# Substitutions in a minibinder against dihydrofolate reductase

The target was dihydrofolate reductase from Micrococcaceae.

Target sequence: MTAAPDPGTLSVPDAVGSAPVIGMIWAQTEAGVIGRDGGIPWNLPEDMAYFKATTAGHPVIMGRRTWESIPTRFQPLPDRTNIVVSHHDPGTFPGAVVVHSLEAAMEAARASPGAEEIWIIGGGRVYAEAMPLANAALVTVVESAVDGDTVAPPLDTDWALAAITPESGWLESSGGLRYRISLWTRQL

Starting binder sequence: QEMEEAQKRARRKAVKARLYENLIKLLQRKTEAAEKNGPGTPRALELRRNKKEAEANLARIEAEQ

A model of the two together, with the target as the first chain:
């Protein structure tokens, strides 16, 4: 069994160089598939551990479908202010802060414990809306040919790959899936 | 239709290529930094090998149909 990479290996605050970190985090195939409605078509527990280690103590912003993808017994994600962007009634998202726009989500996040890092955790529409605000992206790339109907937001030429682990080849999950984690930054 | 599938394939190829293009840029910056401390050091040689590997991967991706 291989251990998840330490978040310090990719030191997001050091790479961004100023506070706050406004980060996006996702996993994709090499071809950019991030999943489809109904779930993620792979199992990568080391990435889930990395996600937890990265986001713990900081506010997380998500859409309704991402909230629904969290197993009910883990809603809201522990040790993090959970902020859901939705027009549904707040009672739909027990334990979350419900807002109607990304702008309102950012205001709520800034007022939350750990706001020196604010993490957008999906889904695709929320990533697209957050793109103009974000200065960091943690992108897990999975070596899989699996297809899907949802693709990662493009990181255009304003974004630079700041760090990657491993620098050559792949890490291997306990289930045999190969992956690597990359840190992208945008100078704002 | 066949045209939609071809466009999807081309987009996915472009996404893969962009990942390696940016990896090559990162490795170039790291190699330059390492070579200031000595071009023949094990670290500098490792980075040059990693960059060549990334370039080979990009070439393979660009050759995909």
């Amino acid at each position: 069994m291989t251990a998840a990479p330490d978040p310090g290996t990719l030191s997001v605050p050091d790479a961004v160089g100023s506070a706050p970190v406004i980060g996006m985090i996702w996993a994709q195939t090499e071809a950019g598939v991030i999943g489809r409605d109904g779930g993620i078509p792979w199992n990568l527990p080391e990435d889930m551990a990395y996600f937890k280690a990265t986001t713990a103590g900081h506010p997380v912003i998500m859409g309704r479908r991402t909230w629904e993808s969290i197993p009910t017994r883990f809603q809201p994600l522990p040790d993090r202010t959970n902020i859901v962007v939705s027009h549904h009634d707040p009672g739909t998202f027990p334990g979350a802060v419900v807002v109607h726009s990304l702008e309102a989500a950012m205001e709520a996040a800034r007022a939350s414990p750990g706001a020196e890092e604010i993490w957008i955790i999906g889904g695709g529409r929320v990533y697209a809306e957050a793109m103009p605000l974000a200065n960091a992206a943690l992108v897990t790339v999975v070596e899989s040919a699996v297809d899907g109907d949802t693709v990662a937001p493009p990181l255009d030429t304003d974004w630079a790959l700041a760090a990657i682990t491993p620098e050559s080849g792949w890490l291997e999950s306990s289930g045999g899936l190969r992956y690597r984690i990359s840190l992208w930054t945008r100078q704002l | 239709q066949e045209m939609e599938e071809a466009q999807k394939r081309a987009r996915r190829k472009a996404v893969k290529a962009r990942l390696y293009e940016n990896l090559i840029k990162l490795l170039q910056r790291k190699t330059e930094a390492a070579e200031k401390n000595g071009p023949g050091t094990p670290r500098a040689l490792e980075l040059r090998r990693n960059k060549k590997e990334a370039e080979a991967n990009l070439a393979r991706i660009e050759a995909e149909q």

All structures and binding outcomes described here were computed, and none rests on an experimental measurement.

1. Changing Leu19 to Val in the binder's first helix was predicted to be very harmful. The leucine had rested against target Glu30 and Val141, whereas the valine candidate could not be placed reliably on the target. Valine is shorter and less favorable in a helix, so lost reach or a less stable helix may have been responsible. The starting design was kept.

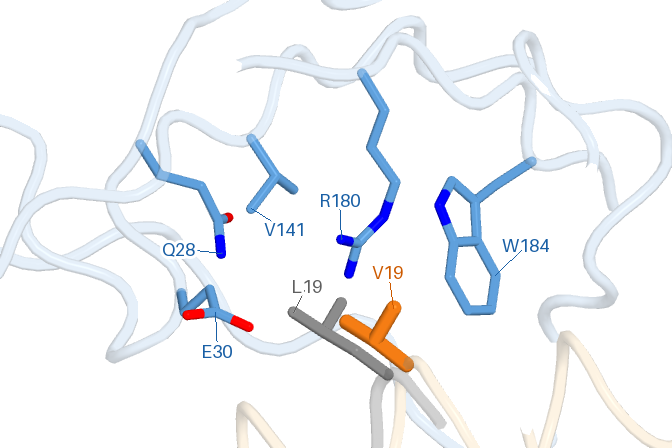
Binder Leu19 to Val, with the old side chain in gray, the new one in orange, and target Gln28, Glu30, Val141, Arg180 and Trp184 in blue. Only one of the repeated predictions is pictured each time, with dashes for its possible hydrogen bonds; the discussion ignores those that don't recur across predictions.

2. With Asn50 to Gln in the second helix, predicted binding was greatly reduced. Asn50 had lain against Ser168 in a target loop, and no dependable binding arrangement emerged for the variant. Glutamine keeps the amide and adds only a methylene group, so the original contact did not readily explain so large a loss.

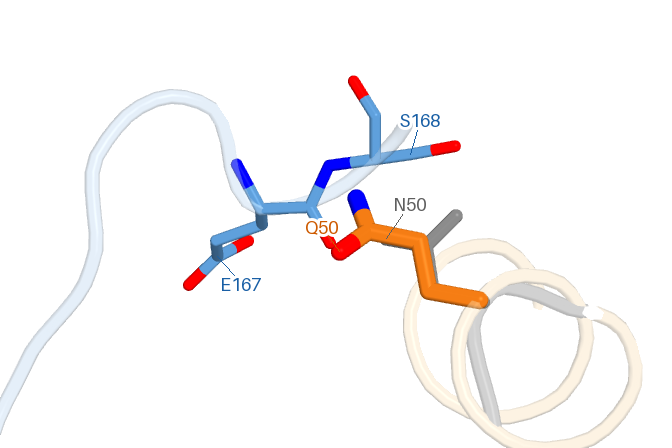
Binder Asn50 to Gln, laid onto the earlier design's pose, near target Glu167 and Ser168.

3. The candidate carrying Leu19 to Ser ranked far lower than the starting design. Its position on the target was uncertain. A small polar serine offers little to replace leucine's packing against target Glu30 and Val141, and together with the valine result this suggested a need for nonpolar bulk at position 19.

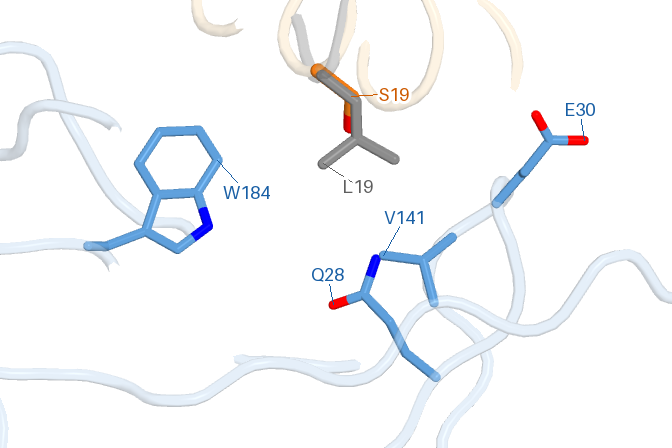
Binder Leu19 to Ser, laid onto the earlier design's pose, with target Gln28, Glu30, Val141 and Trp184.

4. Leu23 to Pro in the first helix and Asn50 to His in the second were together predicted to be strongly deleterious. Leu23 had covered the nonpolar target strand residues Leu161 and Ile164, and Asn50 had touched target Ser168, but the variant gave no convincing complex. Proline lacks the backbone NH needed for helical hydrogen bonding, which made it a plausible cause, although the histidine could also have contributed.

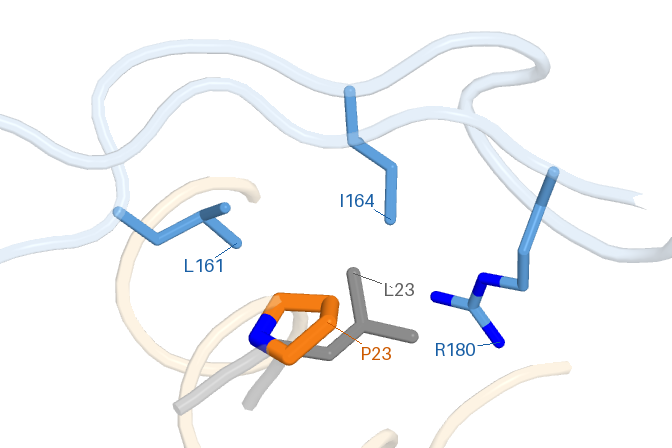
Binder Leu23 to Pro, with target Leu161, Ile164 and Arg180.

5. Arg18 to His, in the first helix, greatly improved predicted binding. The arginine had only grazed target Leu155 and Thr157. Histidine formed a hydrogen bond to the backbone of target Leu155 and packed against both that residue and Trp184, suggesting that a compact polar ring suited the site better than a long, flexible cation. Elsewhere, binder Asn50 gained a hydrogen bond to target Glu167, binder Leu19 lost its packing with target Glu30 and Val141, and binder Tyr20 lost its hydrogen bond to Glu30. This candidate became the best design so far.

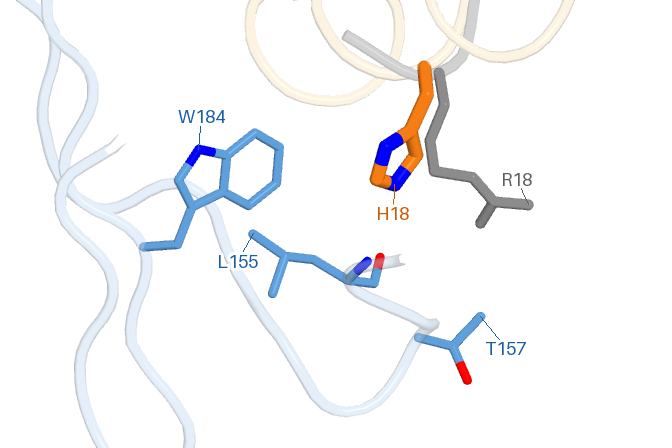
Binder Arg18 to His, with target Leu155, Thr157 and Trp184.

6. Leu19 to Phe was predicted to be beneficial. In the His18 design, the leucine made only glancing contact with target Val141, Leu161, Ile164 and Trp184. Phenylalanine settled against Ile164 and Arg180 on the target's strands, probably because its broad ring spanned a gap that leucine left open. The hydrogen bond from binder Asn50 to target Glu167 disappeared. Phe19 was carried forward alongside His18.

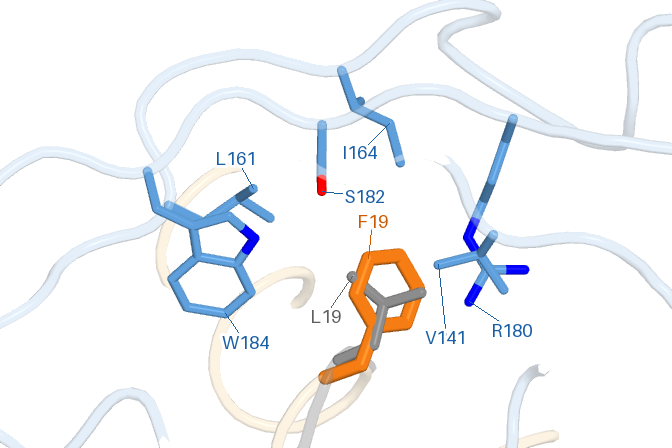
Binder Leu19 to Phe, among target Val141, Leu161, Ile164, Arg180 and Trp184.

7. A candidate combining Lys16 to Asp and Tyr20 to Asp, both in the first helix, ranked far lower than the best design so far. Lys16 had leaned on target Glu30, and Tyr20 had brushed target Glu30 and Arg180, but neither aspartate held a lasting contact. Binder Val15 and His18 also lost their packing with target Ala31 and Leu155, respectively, although binder Asn22 and Asn50 gained packing with target Leu161 and Ser168. Repulsion from Glu30 and aspartate's poor helix propensity were possible causes, and the two substitutions could not be judged separately.

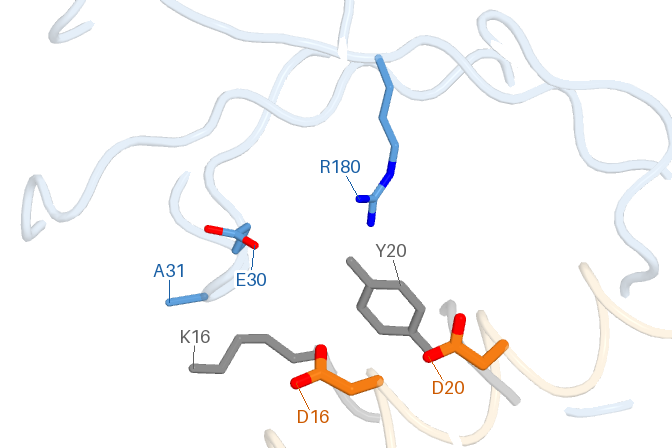
Binder Lys16 to Asp and Tyr20 to Asp, with target Glu30, Ala31 and Arg180.

8. His18 to Tyr reduced predicted binding. Tyrosine kept the contact with target Trp184 and hydrogen bonded to the backbone of both target Leu155 and Asp156, while binder Asn50 regained its bond to target Glu167. However, the larger ring no longer packed against Leu155. The close fit of histidine apparently mattered more than additional hydrogen bonds, and His18 was retained.

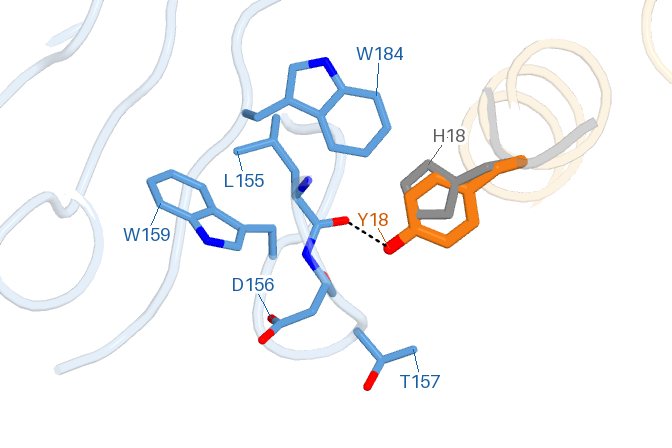
Binder His18 to Tyr, beside target Leu155, Asp156, Thr157, Trp159 and Trp184.

9. The substitution Phe19 to Trp was predicted to be harmful. Tryptophan preserved the packing with target Ile164 and Arg180 and extended it to Trp184, and binder Leu26 also reached Ile164. At the same time, binder His18 lost its packing with target Leu155 and Trp184, and binder Glu53 lost its hydrogen bond to target Ser168. The indole may have been too large to fit without displacing its neighbor, so that bulk helped here only up to a point.

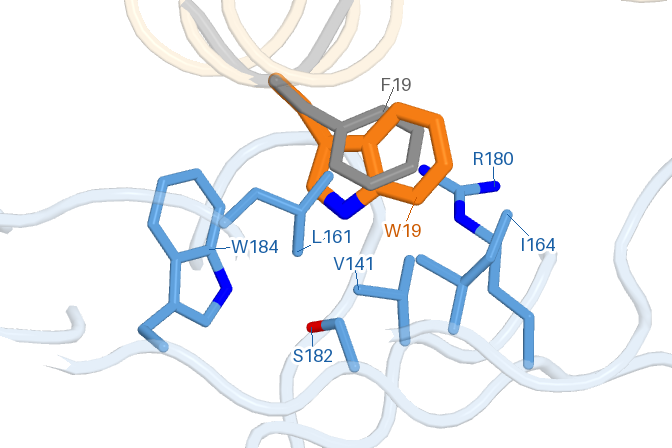
Binder Phe19 to Trp, among target Val141, Leu161, Ile164, Arg180 and Trp184.

10. Arg12 to Gly and Leu26 to Tyr, both in the first helix, were jointly predicted to be helpful. Tyrosine kept leucine's contacts along target Leu161, Ala162 and Ala163 and added Ile164. Arg12 had packed against target Ala31 and formed a salt bridge with Asp147, whereas glycine only skimmed target Glu30 and Ala31. Binder Arg11 gained contact with target Val151, and binder Lys30 lost its salt bridge to target Glu167. Wider coverage of the nonpolar strand may have outweighed the lost charge pairs, though neither substitution was tested alone. Both were carried into the best design so far.

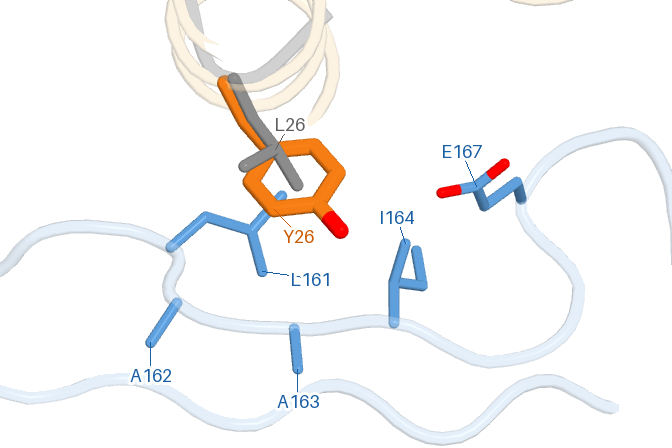
Binder Leu26 to Tyr, with target Leu161, Ala162, Ala163, Ile164 and Glu167.

11. Arg43 to Lys, in the second helix, left predicted binding essentially unchanged. Both side chains formed a salt bridge with Glu167 in a target loop, which suggested that either form of positive charge would serve. Arg43 stayed in place.

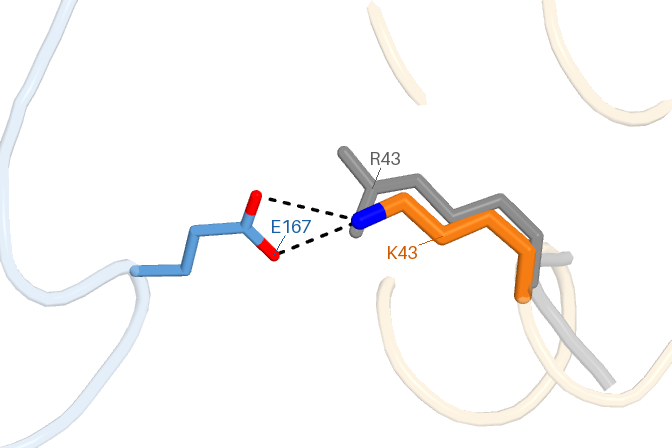
Binder Arg43 to Lys, with target Glu167.

12. Asn50 to Tyr was predicted to be neutral. The asparagine by now made only marginal contact with target Glu167 and Ser168, and tyrosine packed against both. The position could thus accommodate a large ring in this design, but the added loop contact brought no evident gain, and the substitution was not adopted.

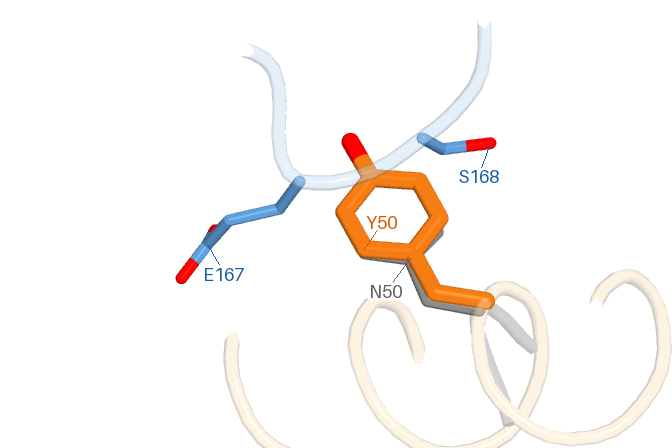
Binder Asn50 to Tyr, near target Glu167 and Ser168.

13. When Tyr26 to Gln was combined with Glu53 to Lys, predicted binding was sharply reduced. Tyr26 had covered the target strand from Leu161 to Ile164, and Glu53, in the second helix, had hydrogen bonded to target Ser168. No reliable complex was obtained for the variant. Glutamine lacks a broad nonpolar face, and lysine cannot accept a hydrogen bond as a carboxylate does, so either change could have contributed.

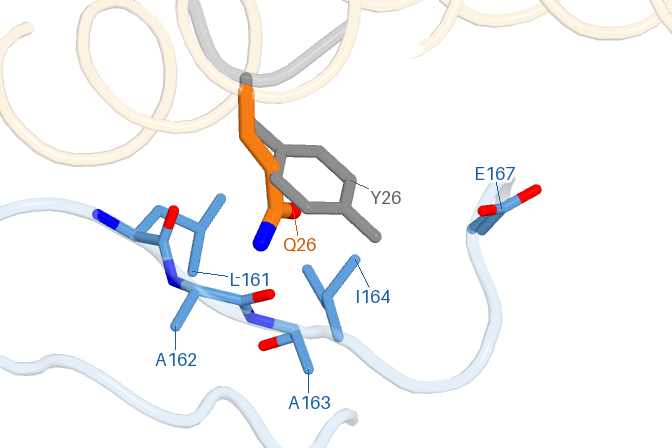
Binder Tyr26 to Gln, laid onto the earlier design's pose, with target Leu161 through Ile164 and Glu167.

14. Lys8 to Asp, early in the first helix, was predicted to be harmless. The lysine's salt bridge with target Asp147 was lost and the aspartate found no regular partner, while binder Lys16 gained contact with target Ala31. Tolerance of a full charge reversal implied that this bridge contributed little. The best design so far kept Lys8.

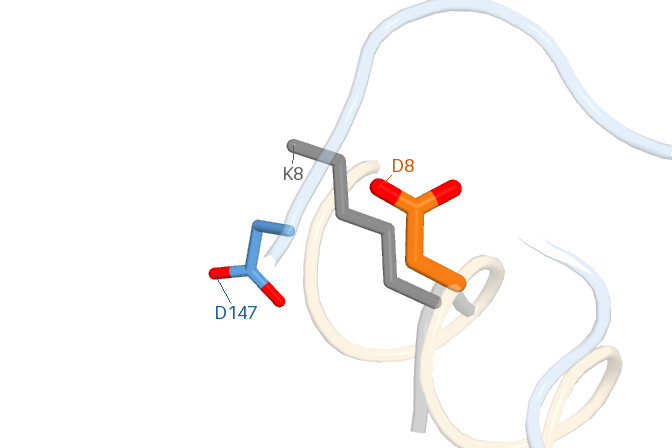
Binder Lys8 to Asp, with target Asp147.

15. The pairing of Asn22 to Ile with Asn50 to Tyr ranked far lower. Asn22, in the first helix, had sat against target Trp184, with Asn50 at the edge of target Glu167 and Ser168, but the variant had no well-defined placement. Because Tyr50 alone had been neutral in the same design, the result pointed to Ile22, alone or in combination with it. The branched side chain may have fitted poorly beside Trp184 despite being more hydrophobic.

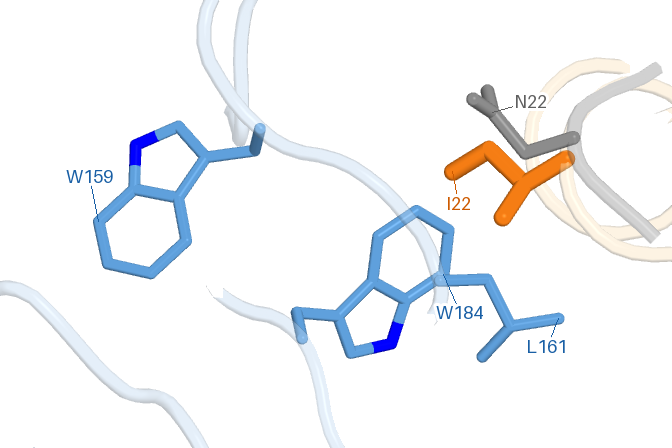
Binder Asn22 to Ile, laid onto the earlier design's pose, with target Trp159, Leu161 and Trp184.

16. After Leu45 to Lys in the second helix, predicted binding was about the same. Neither residue made sustained contact with the target, which probably explained why a charge could replace a nonpolar group. Binder Arg11 lost its packing with target Val151 at no apparent cost. Leu45 was retained.

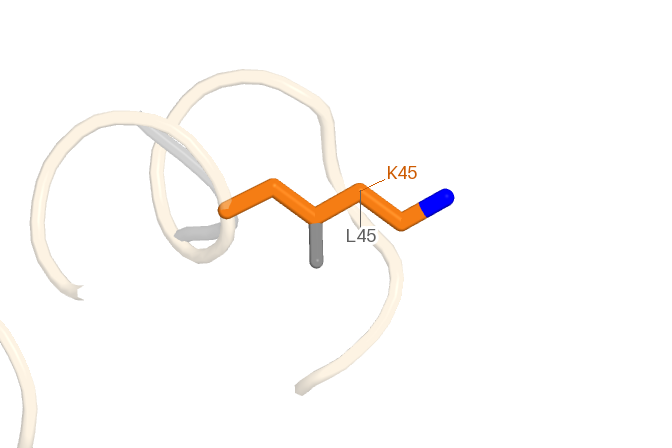
Binder Leu45 to Lys, with no target residue close enough to be drawn.

17. Tyr26 to Arg was predicted to be highly deleterious. Tyrosine had lain along target Leu161, Ala162, Ala163 and Ile164, whereas the arginine candidate could not be positioned with confidence. This stretch had accepted both leucine and tyrosine, and it probably offered too little compensation for stripping water from a charged guanidinium group.

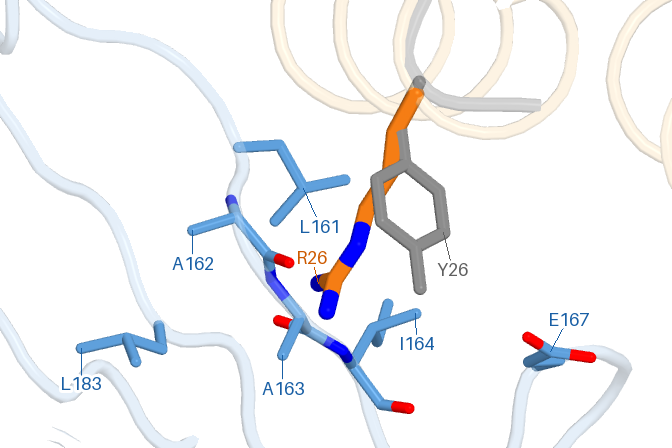
Binder Tyr26 to Arg, laid onto the earlier design's pose, with target Leu161 through Ile164, Glu167 and Leu183.

18. Val15 to Tyr and Tyr26 to Leu, both in the first helix, were together predicted to be neutral. Valine had packed only against target Ala31, while Tyr15 also reached target Gly32 and Ala152 and hydrogen bonded to the Ala152 backbone. Leu26 still covered target Leu161 through Ala163, but neither it nor binder Leu23 packed against Ile164. Binder Lys30 recovered its salt bridge with target Glu167. A gain at position 15 may have offset a loss at 26, although the effects were not separated. Neither substitution was kept.

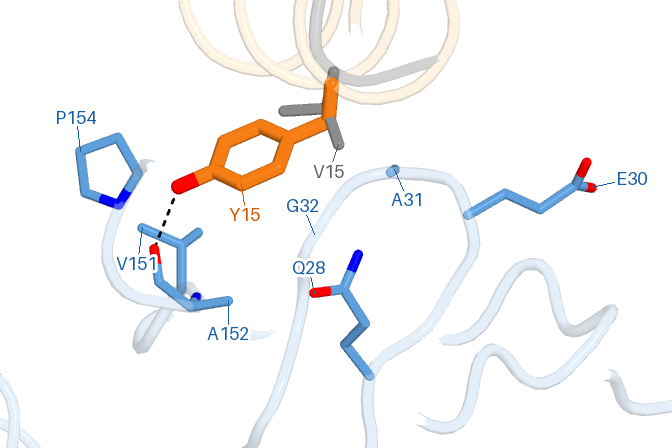
Binder Val15 to Tyr, with target Ala31, Gly32, Val151, Ala152 and Pro154.

The best design overall was candidate 10, which carried Arg12 to Gly, Arg18 to His, Leu19 to Phe and Leu26 to Tyr. It ranked far higher than the starting design, and its interface was predicted with confidence.

Final binder sequence: QEMEEAQKRARGKAVKAHFYENLIKYLQRKTEAAEKNGPGTPRALELRRNKKEAEANLARIEAEQ

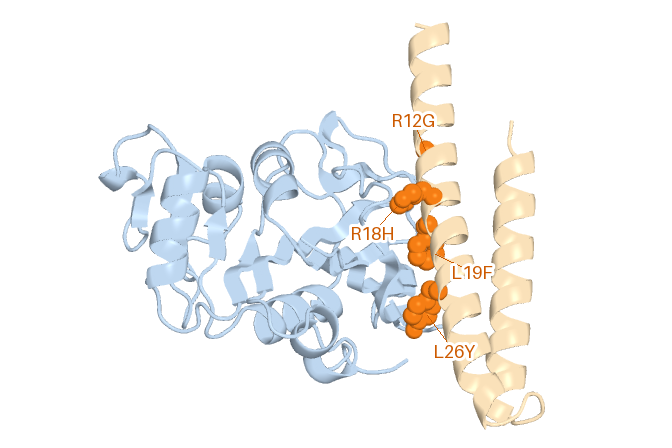
The whole final complex, with the target in pale blue, the binder in pale orange and the side chains that differ from the start as orange spheres.

The predictions favored a binder whose first helix fitted closely against target Leu155, Leu161 through Ile164, Arg180 and Trp184. Binder position 18 did best with histidine, a compact ring that combined packing with a backbone hydrogen bond. Position 19 preferred phenylalanine to smaller and larger side chains, and position 26 suited a broad nonpolar surface, supplied by tyrosine in the best design. Binder Asn22 against target Trp184, Leu23 against target Leu161 and Ile164, and the hydrogen bond from Arg29 to the target Leu161 backbone completed this core. In the second helix, arginine or lysine at position 43 paired with target Glu167, and Glu53 bonded to target Ser168. Positions 8 and 45 tolerated changes of charge, while position 50 gave mixed results.

The predictions argued against small side chains or tryptophan at binder position 19, arginine or tyrosine at 18, and arginine at 26. With less certainty, because they came in pairs of substitutions, they also disfavored aspartate at 16 and 20, isoleucine at 22, proline at 23, glutamine at 26 and lysine at 53. Added contacts did not reliably improve predicted binding, particularly when they came at the expense of the packing at position 18.